The target was an antibiotic biosynthesis monooxygenase from Chitinophaga, or possibly one domain of it. Its site spanned a helical stretch, a neighboring strand and adjoining loops, and the binder was a nanobody. All structures and binding effects here were computational predictions, with nothing measured in a laboratory.

Target sequence: MNVEKFVIAKLYIRPEATTEFRSALDTLAALTRKEPGCIAYTWYPEPGEAGAFTLIEHYRDQAGLKYHFAQPYLVDFVKKMEGWKTKDLKVYFLSASPDALQEDK

Starting nanobody: QVQLQESGGGLVQAGGSLRLSCVASGRNPGFDMMVWFRQAPGKERKFVAAITGDRPYYAESVKGRFTISRDNAKNTVHLQMNSLKPEDTAVYYCHSIDLDLGGQYWGKGTQVTVSS

In silico complex, binder last:
């Protein structure tokens, strides 16, 4: 079964690191969107919460998701995040069913 | 969240070695991403090493001294730490991403203390 995969990441960034973080996230997003299994990769700052960001990732299937998590540029981003974050990321993994209207974390 | 279990920490003299292990209960043997972090007292937590598939990654400060490896038969990731220095003193945490189960997991940490 070809089940689409989503990832929602909540990121919390020190104010003085925000410019560098956004630049790095734009680079990661650009590279990720070129992956054959990536359908969408979008981030935005959270309204009303300084330094909080939401990243929404959408992959064609499990293989596309696994491909992304094996990429050197994702590991590079993980390394940099330790110096930018104020607290640990919250990450939610969701699968779309054929019914597509019901999502789980 | 499900917690990972670290082991292998302890007190060791400078120049010595330790081998850390991280075990994930009920997991597929092929961890999708496993990262070792460390945190010294009063310092920010820092990346130490990661393994994705069969490919290892290292922080510059540990390259050549530490080796990350995976034992798929035992669903375990190891961190071999050689030529230990006092600056390696920290609590070491393992963090994993399991894409088959769809989760991220953290261990509670294991103390490594390197005396001069």
């Amino acid at each position: 079964m070809n089940v689409e995969k989503f990832v929602i990441a909540k990121l919390y960034i020190r104010p003085e690191a925000t410019t560098e973080f956004r630049s790095a996230l734009d680079t990661l997003a650009a590279l990720t969107r070129k992956e054959p299994g990536c359908i969408a990769y979008t981030w935005y700052p959270e309204p009303g919460e300084a330094g909080a960001f939401t990243l929404i990732e959408h992959y064609r299937d499990q293989a596309g998701l696994k491909y992304h998590f094996a990429q050197p540029y994702l590991v590079d981003f993980v390394k940099k995040m330790e110096g930018w974050k104020t607290k640990d990321l919250k990450v939610y993994f969701l699968s779309a069913s054929p019914d597509a209207l019901q999502e789980d974390k | 969240q499900v917690q990972l279990q670290e082991s292998g920490g302890g007190l060791v003299q400078a120049g010595g070695s330790l081998r850390l292990s991280c075990v994930a209960s009920g997991r597929n043997p092929g961890f999708d991403m496993m990262v070792w972090f460390r945190q010294a007292p009063g310092k920010e937590r820092k990346f130490v090493a990661a393994i994705t598939g069969d490919r290892p990654y290292y922080a510059e400060s540990v390259k050549g001294r530490f080796t990350i490896s995976r034992d798929n038969a035992k669903n375990t990731v190891h961190l071999q730490m050689n030529s230990l220095k006092p600056e390696d003193t920290a609590v070491y945490y393992c963090h994993s991403i399991d894409l088959d189960l769809g989760g991220q997991y953290w261990g509670k940490g294991t103390q490594v203390t390197v005396s001069s």

Residues were numbered sequentially along each chain, without an antibody scheme. The target offered a nonpolar surface around F69, P72, V75 and F93, bordered by charged residues such as K66, E82 and D88. The nanobody met it with all three CDR loops and part of its framework. Every change was made in the nanobody, starting from the best design so far.

The first step was Y57→P + D100→N + G102→Y. In CDR2, Y57 had rested against target P72 and V75. In CDR3, D100 had hydrogen-bonded to target Q62 and formed a salt bridge with K66, while G102 had grazed F93. The complex was predicted to be far weaker than the starting one, and no reliable pose emerged. The lost ring, lost charge or added bulk could each have been responsible.

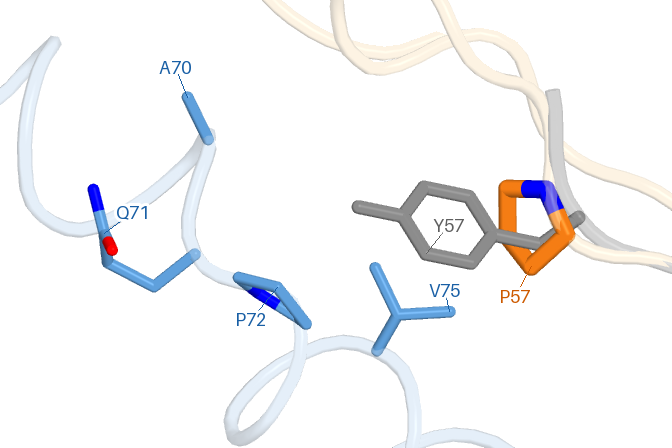
Y57→P laid onto the earlier pose, with the old side chain gray, the new one orange and target A70, Q71, P72 and V75 blue. Each close-up shows one of several predicted models, with close polar atoms joined by dashes; the text counts only contacts that most of the models share.

Next came G103→Y, at a CDR3 glycine that had only brushed target F93. In this binder, the change sharply reduced predicted binding and left the pose uncertain. The loop may have needed glycine's flexibility or lacked room for a ring.

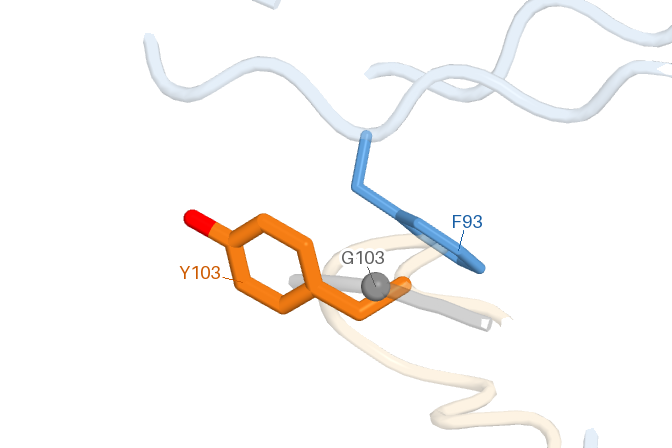
G103→Y laid onto the earlier pose, beside target F93.

Y57→L replaced the tyrosine lying on target P72 and V75. The variant was predicted to perform far worse than the best design so far, with no dependable placement. Leucine was nonpolar, but perhaps could not match a flat ring against proline.

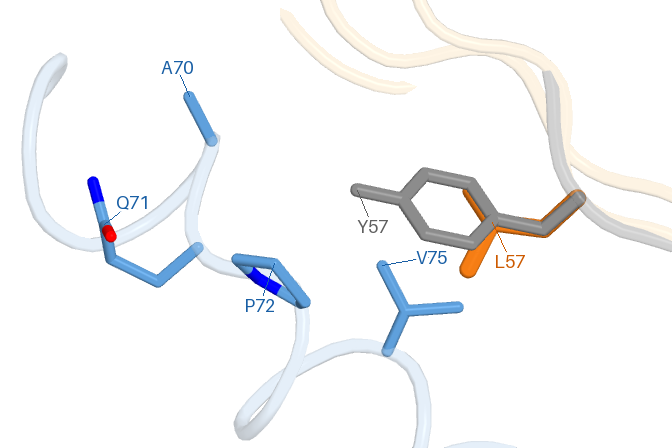
Y57→L laid onto the earlier pose, near target P72 and V75.

Y57→W put a larger ring at the same contact with target P72 and V75. Its predicted binding trailed that of the best design so far, though by less than with leucine. The pose was again uncertain, suggesting that aromatic character alone was insufficient and shape mattered too.

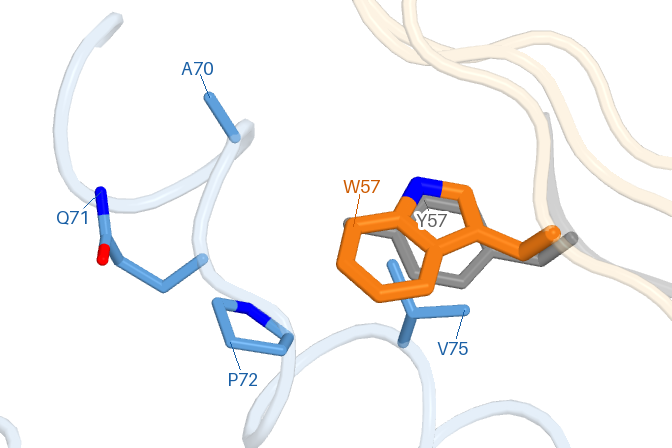
Y57→W with target A70, Q71, P72 and V75.

D32→L + G102→Y altered both the CDR1 aspartate paired with target K66 and the glycine near target F93. Together they hurt predicted binding badly, and no convincing complex formed. Either losing the salt bridge or crowding CDR3 could have explained it.

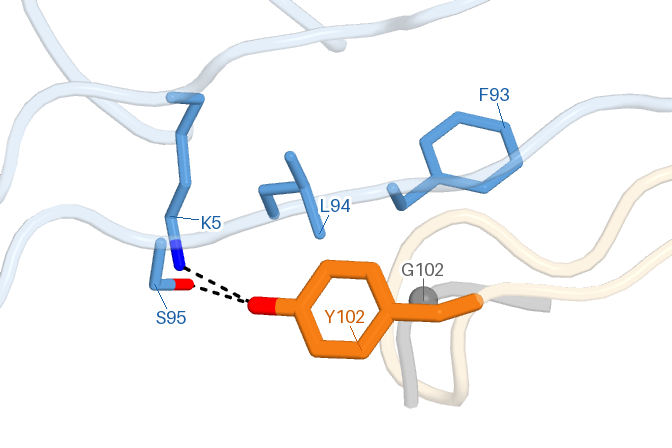
G102→Y with target K5, F93, L94 and S95.

G102→A added just a methyl group to that glycine at the edge of target F93. It produced tighter predicted binding and was carried forward. The alanine settled against F93, probably filling a small gap, although binder Q104 lost its hydrogen bond to the backbone of target L89.

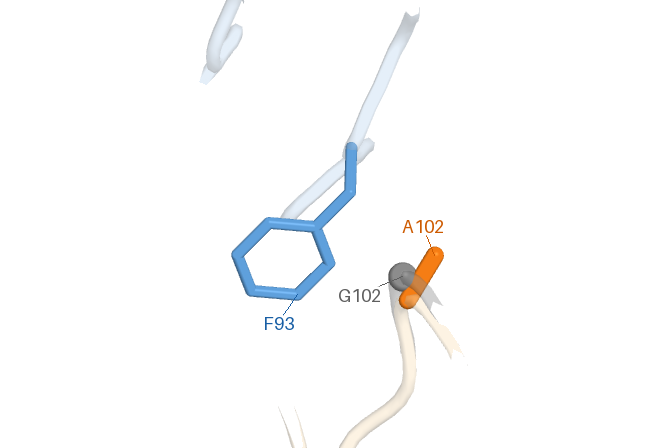
G102→A beside target F93.

Q104→F replaced a CDR3 glutamine that lay against target V91. The complex was predicted to be far weaker than with the best design so far. Phenylalanine reached both V91 and F93, but binder F47 lost contact with target V75, and binder T52 with target A70. The local gain may have shifted the nanobody away from the helical surface.

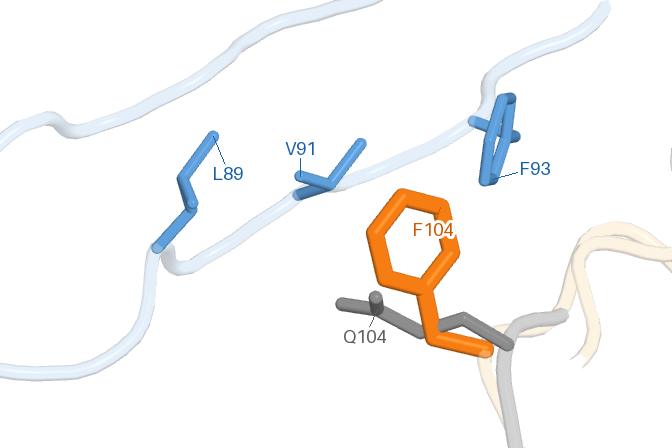
Q104→F with target L89, V91 and F93.

A50→V enlarged a CDR2 residue that had scarcely reached target V75. It greatly reduced predicted binding, and the nanobody could not be placed reliably. A branched side chain was possibly too wide for the space.

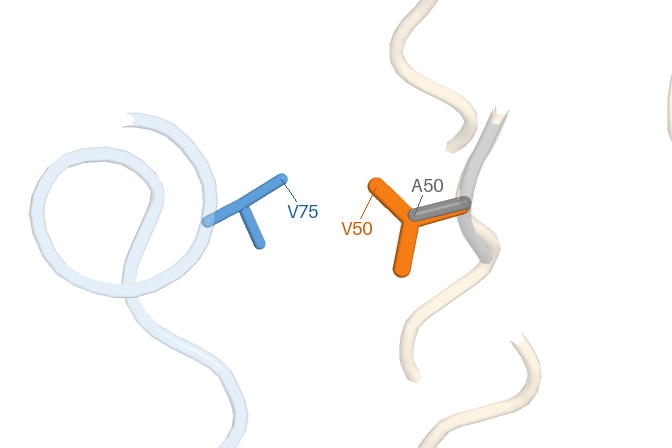
A50→V laid onto the earlier pose, near target V75.

G53→A + D54→M changed adjacent CDR2 residues, neither in consistent contact with the target. The variant was predicted to outperform the best design so far, and both changes were kept. Methionine lay across target A70 and P72, and the new alanine brushed A70. Extra nonpolar contact or a firmer loop may have helped, but this step could not separate the two changes.

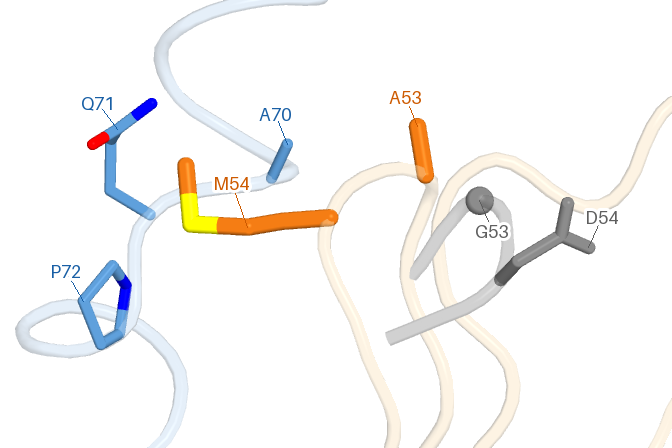
G53→A + D54→M near target A70, Q71 and P72, with the old binder laid onto the new pose.

Q104→F was then tried on this updated design, where glutamine still touched target V91. Predicted binding fell behind that of the best design so far, less steeply than before. The ring contacted target F69, L89, V91 and F93, so the contacts did not explain the loss. Glutamine may simply have suited this strand edge, where backbone polar groups needed partners.

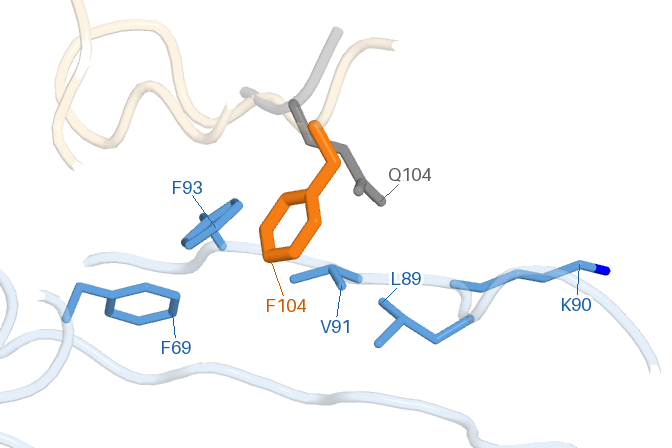
Q104→F with target F69, L89, K90, V91 and F93.

T52→D + A53→V + Y57→F reworked CDR2. T52 had touched target A70 and hydrogen-bonded to its backbone, A53 had grazed it, and Y57 had covered target P72 and V75. The combination severely hurt predicted binding and gave no trustworthy pose. Charge beside a nonpolar patch, extra bulk and the missing tyrosine hydroxyl were all possible causes.

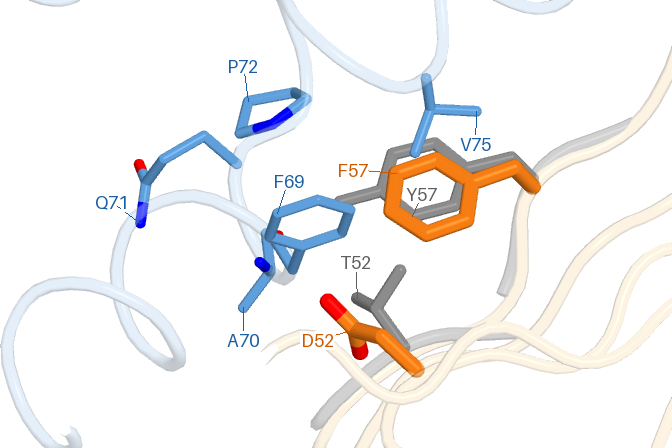
T52→D + Y57→F laid onto the earlier pose, near target F69, A70, P72 and V75.

A53→G removed the methyl group that had skimmed target A70, leaving binder M54 in place. Predicted binding was much looser than for the best design so far. Glycine made no lasting contact, M54 came away from target A70 and P72, and binder D32 lost its close fit against target K66. Alanine therefore seemed to matter by holding the loop in shape.

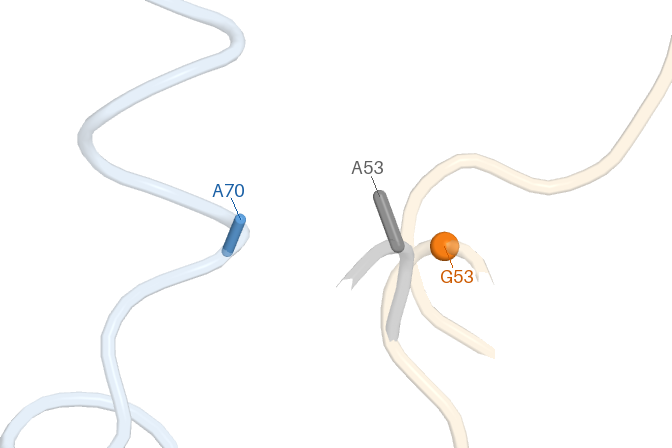
A53→G beside target A70.

D32→I + A53→Y + L99→S touched all three CDRs. D32 had paired with target K66, and A53 had bordered target A70. L99 had nestled among target L65, K66, F69 and F93, with a backbone hydrogen bond to Q62. The complex was predicted to be far weaker, and its pose was unresolved. Losing both a charge pair and a nonpolar anchor was plausibly costly, as was enlarging residue 53, but none was isolated.

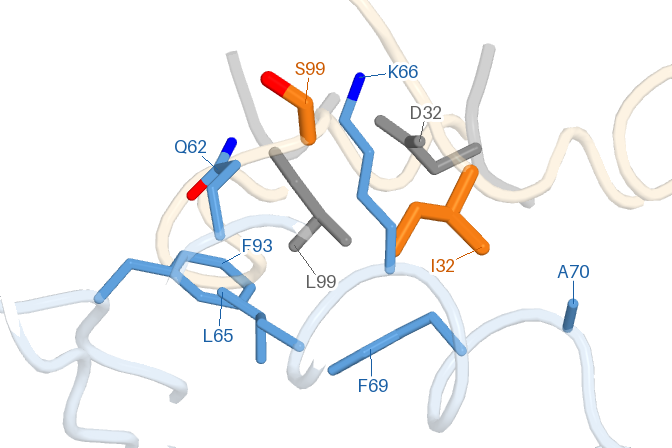
D32→I + L99→S laid onto the earlier pose, near target Q62, L65, K66, F69 and F93.

M34→L changed a CDR1 residue with no regular target contact. It boosted predicted binding and was retained. Leucine stayed clear of the target too, so contacts offered no explanation. This position usually faces the nanobody core, and better internal packing might have steadied the loops.

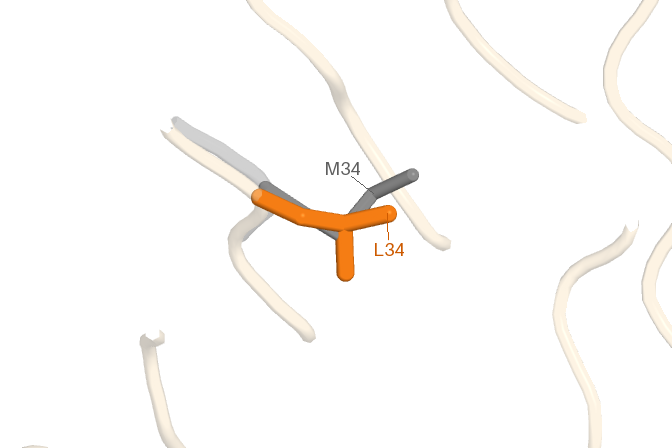
M34→L, with no target residue close enough to be drawn.

R55→H replaced a CDR2 arginine at the fringe of target P72. The variant was predicted to perform far worse than the best design so far and had no reliable pose. So slight a contact hardly explained this, though arginine may have supported the loop.

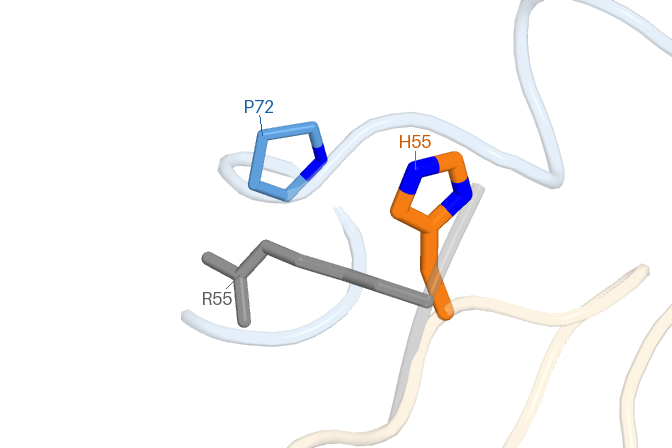
R55→H laid onto the earlier pose, near target P72.

R27→H made the same swap in CDR1, where arginine had no persistent target contact. Predicted binding resembled that of the best design so far, and the change was not kept. Histidine also made no stable contact, consistent with a position outside the interface.

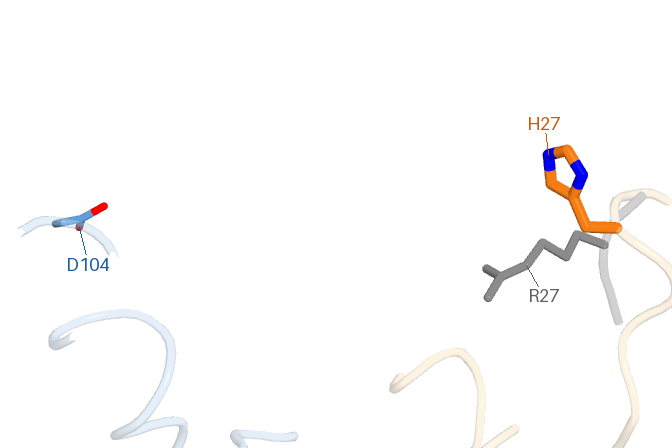
R27→H near target D104.

D32→K reversed the charge of the residue that lay against target K66 in a salt bridge. This hurt predicted binding badly and left no credible pose. Repulsion between the lysines was the likely reason, and this isolated change supported a role for the acid.

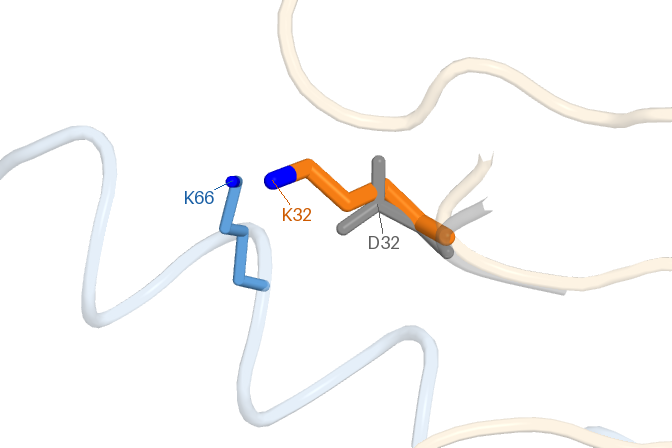
D32→K laid onto the earlier pose, beside target K66.

M54→D + Y58→E + L99→V combined changes in CDR2 and CDR3. M54 had covered target A70 and P72, and Y58 had grazed target K79. L99 had sat among target L65, K66, F69 and F93, its backbone bonded to Q62. The combination produced tighter predicted binding and was kept. Aspartate only brushed A70, and glutamate made no consistent contact. Valine fitted against Q62, L65, K66 and F69 but gave up F93 and the backbone bond. Binder Q104 regained its hydrogen bond to the backbone of target L89, while binder T52 and Y57 lost theirs to that of target A70. The nanobody may have settled a little differently, but no single change could be credited.

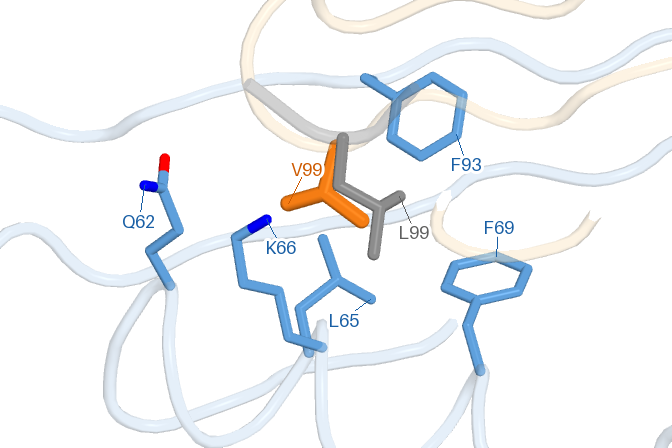
L99→V with target Q62, L65, K66, F69 and F93.

That variant was the best overall, with a confidently modelled interface and far better predicted binding than the start. It carried M34→L + G53→A + Y58→E + L99→V + G102→A, and position 54 had returned to aspartate.

Final nanobody: QVQLQESGGGLVQAGGSLRLSCVASGRNPGFDMLVWFRQAPGKERKFVAAITADRPYEAESVKGRFTISRDNAKNTVHLQMNSLKPEDTAVYYCHSIDVDLAGQYWGKGTQVTVSS

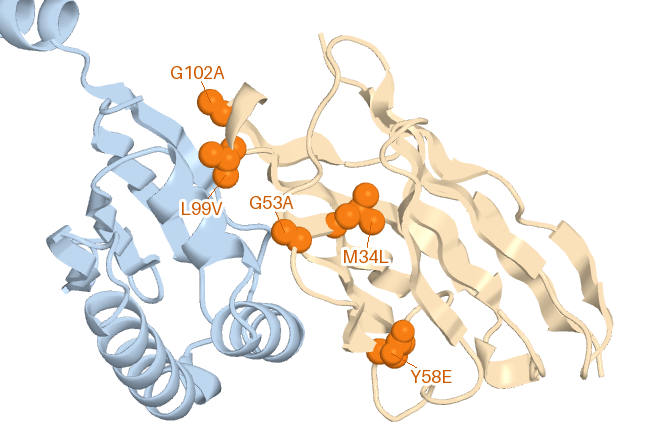
The final complex, with the target pale blue, the binder pale orange and side chains that differ from the start as orange spheres.

The predictions favored closely fitted nonpolar side chains on this target: binder M33, I97 and V99 around target F69, binder F47 and Y57 over target V75, and binder A102 against target F93. Polar contacts framed them, with binder D32 and D100 pairing with target K66, and binder Q104 bonding to the backbone of target L89. In the untested framework contacts, R45 paired with target E82 and D88, while F37 and W106 lay against those same acids. Away from the main contacts, the predictions preferred alanine to glycine at binder position 53 and leucine to methionine at 34. They argued against a positive charge facing target K66, larger residues at binder 50 or 103, histidine at 55, leucine or tryptophan at 57, and phenylalanine at 104, even where it touched more of the target.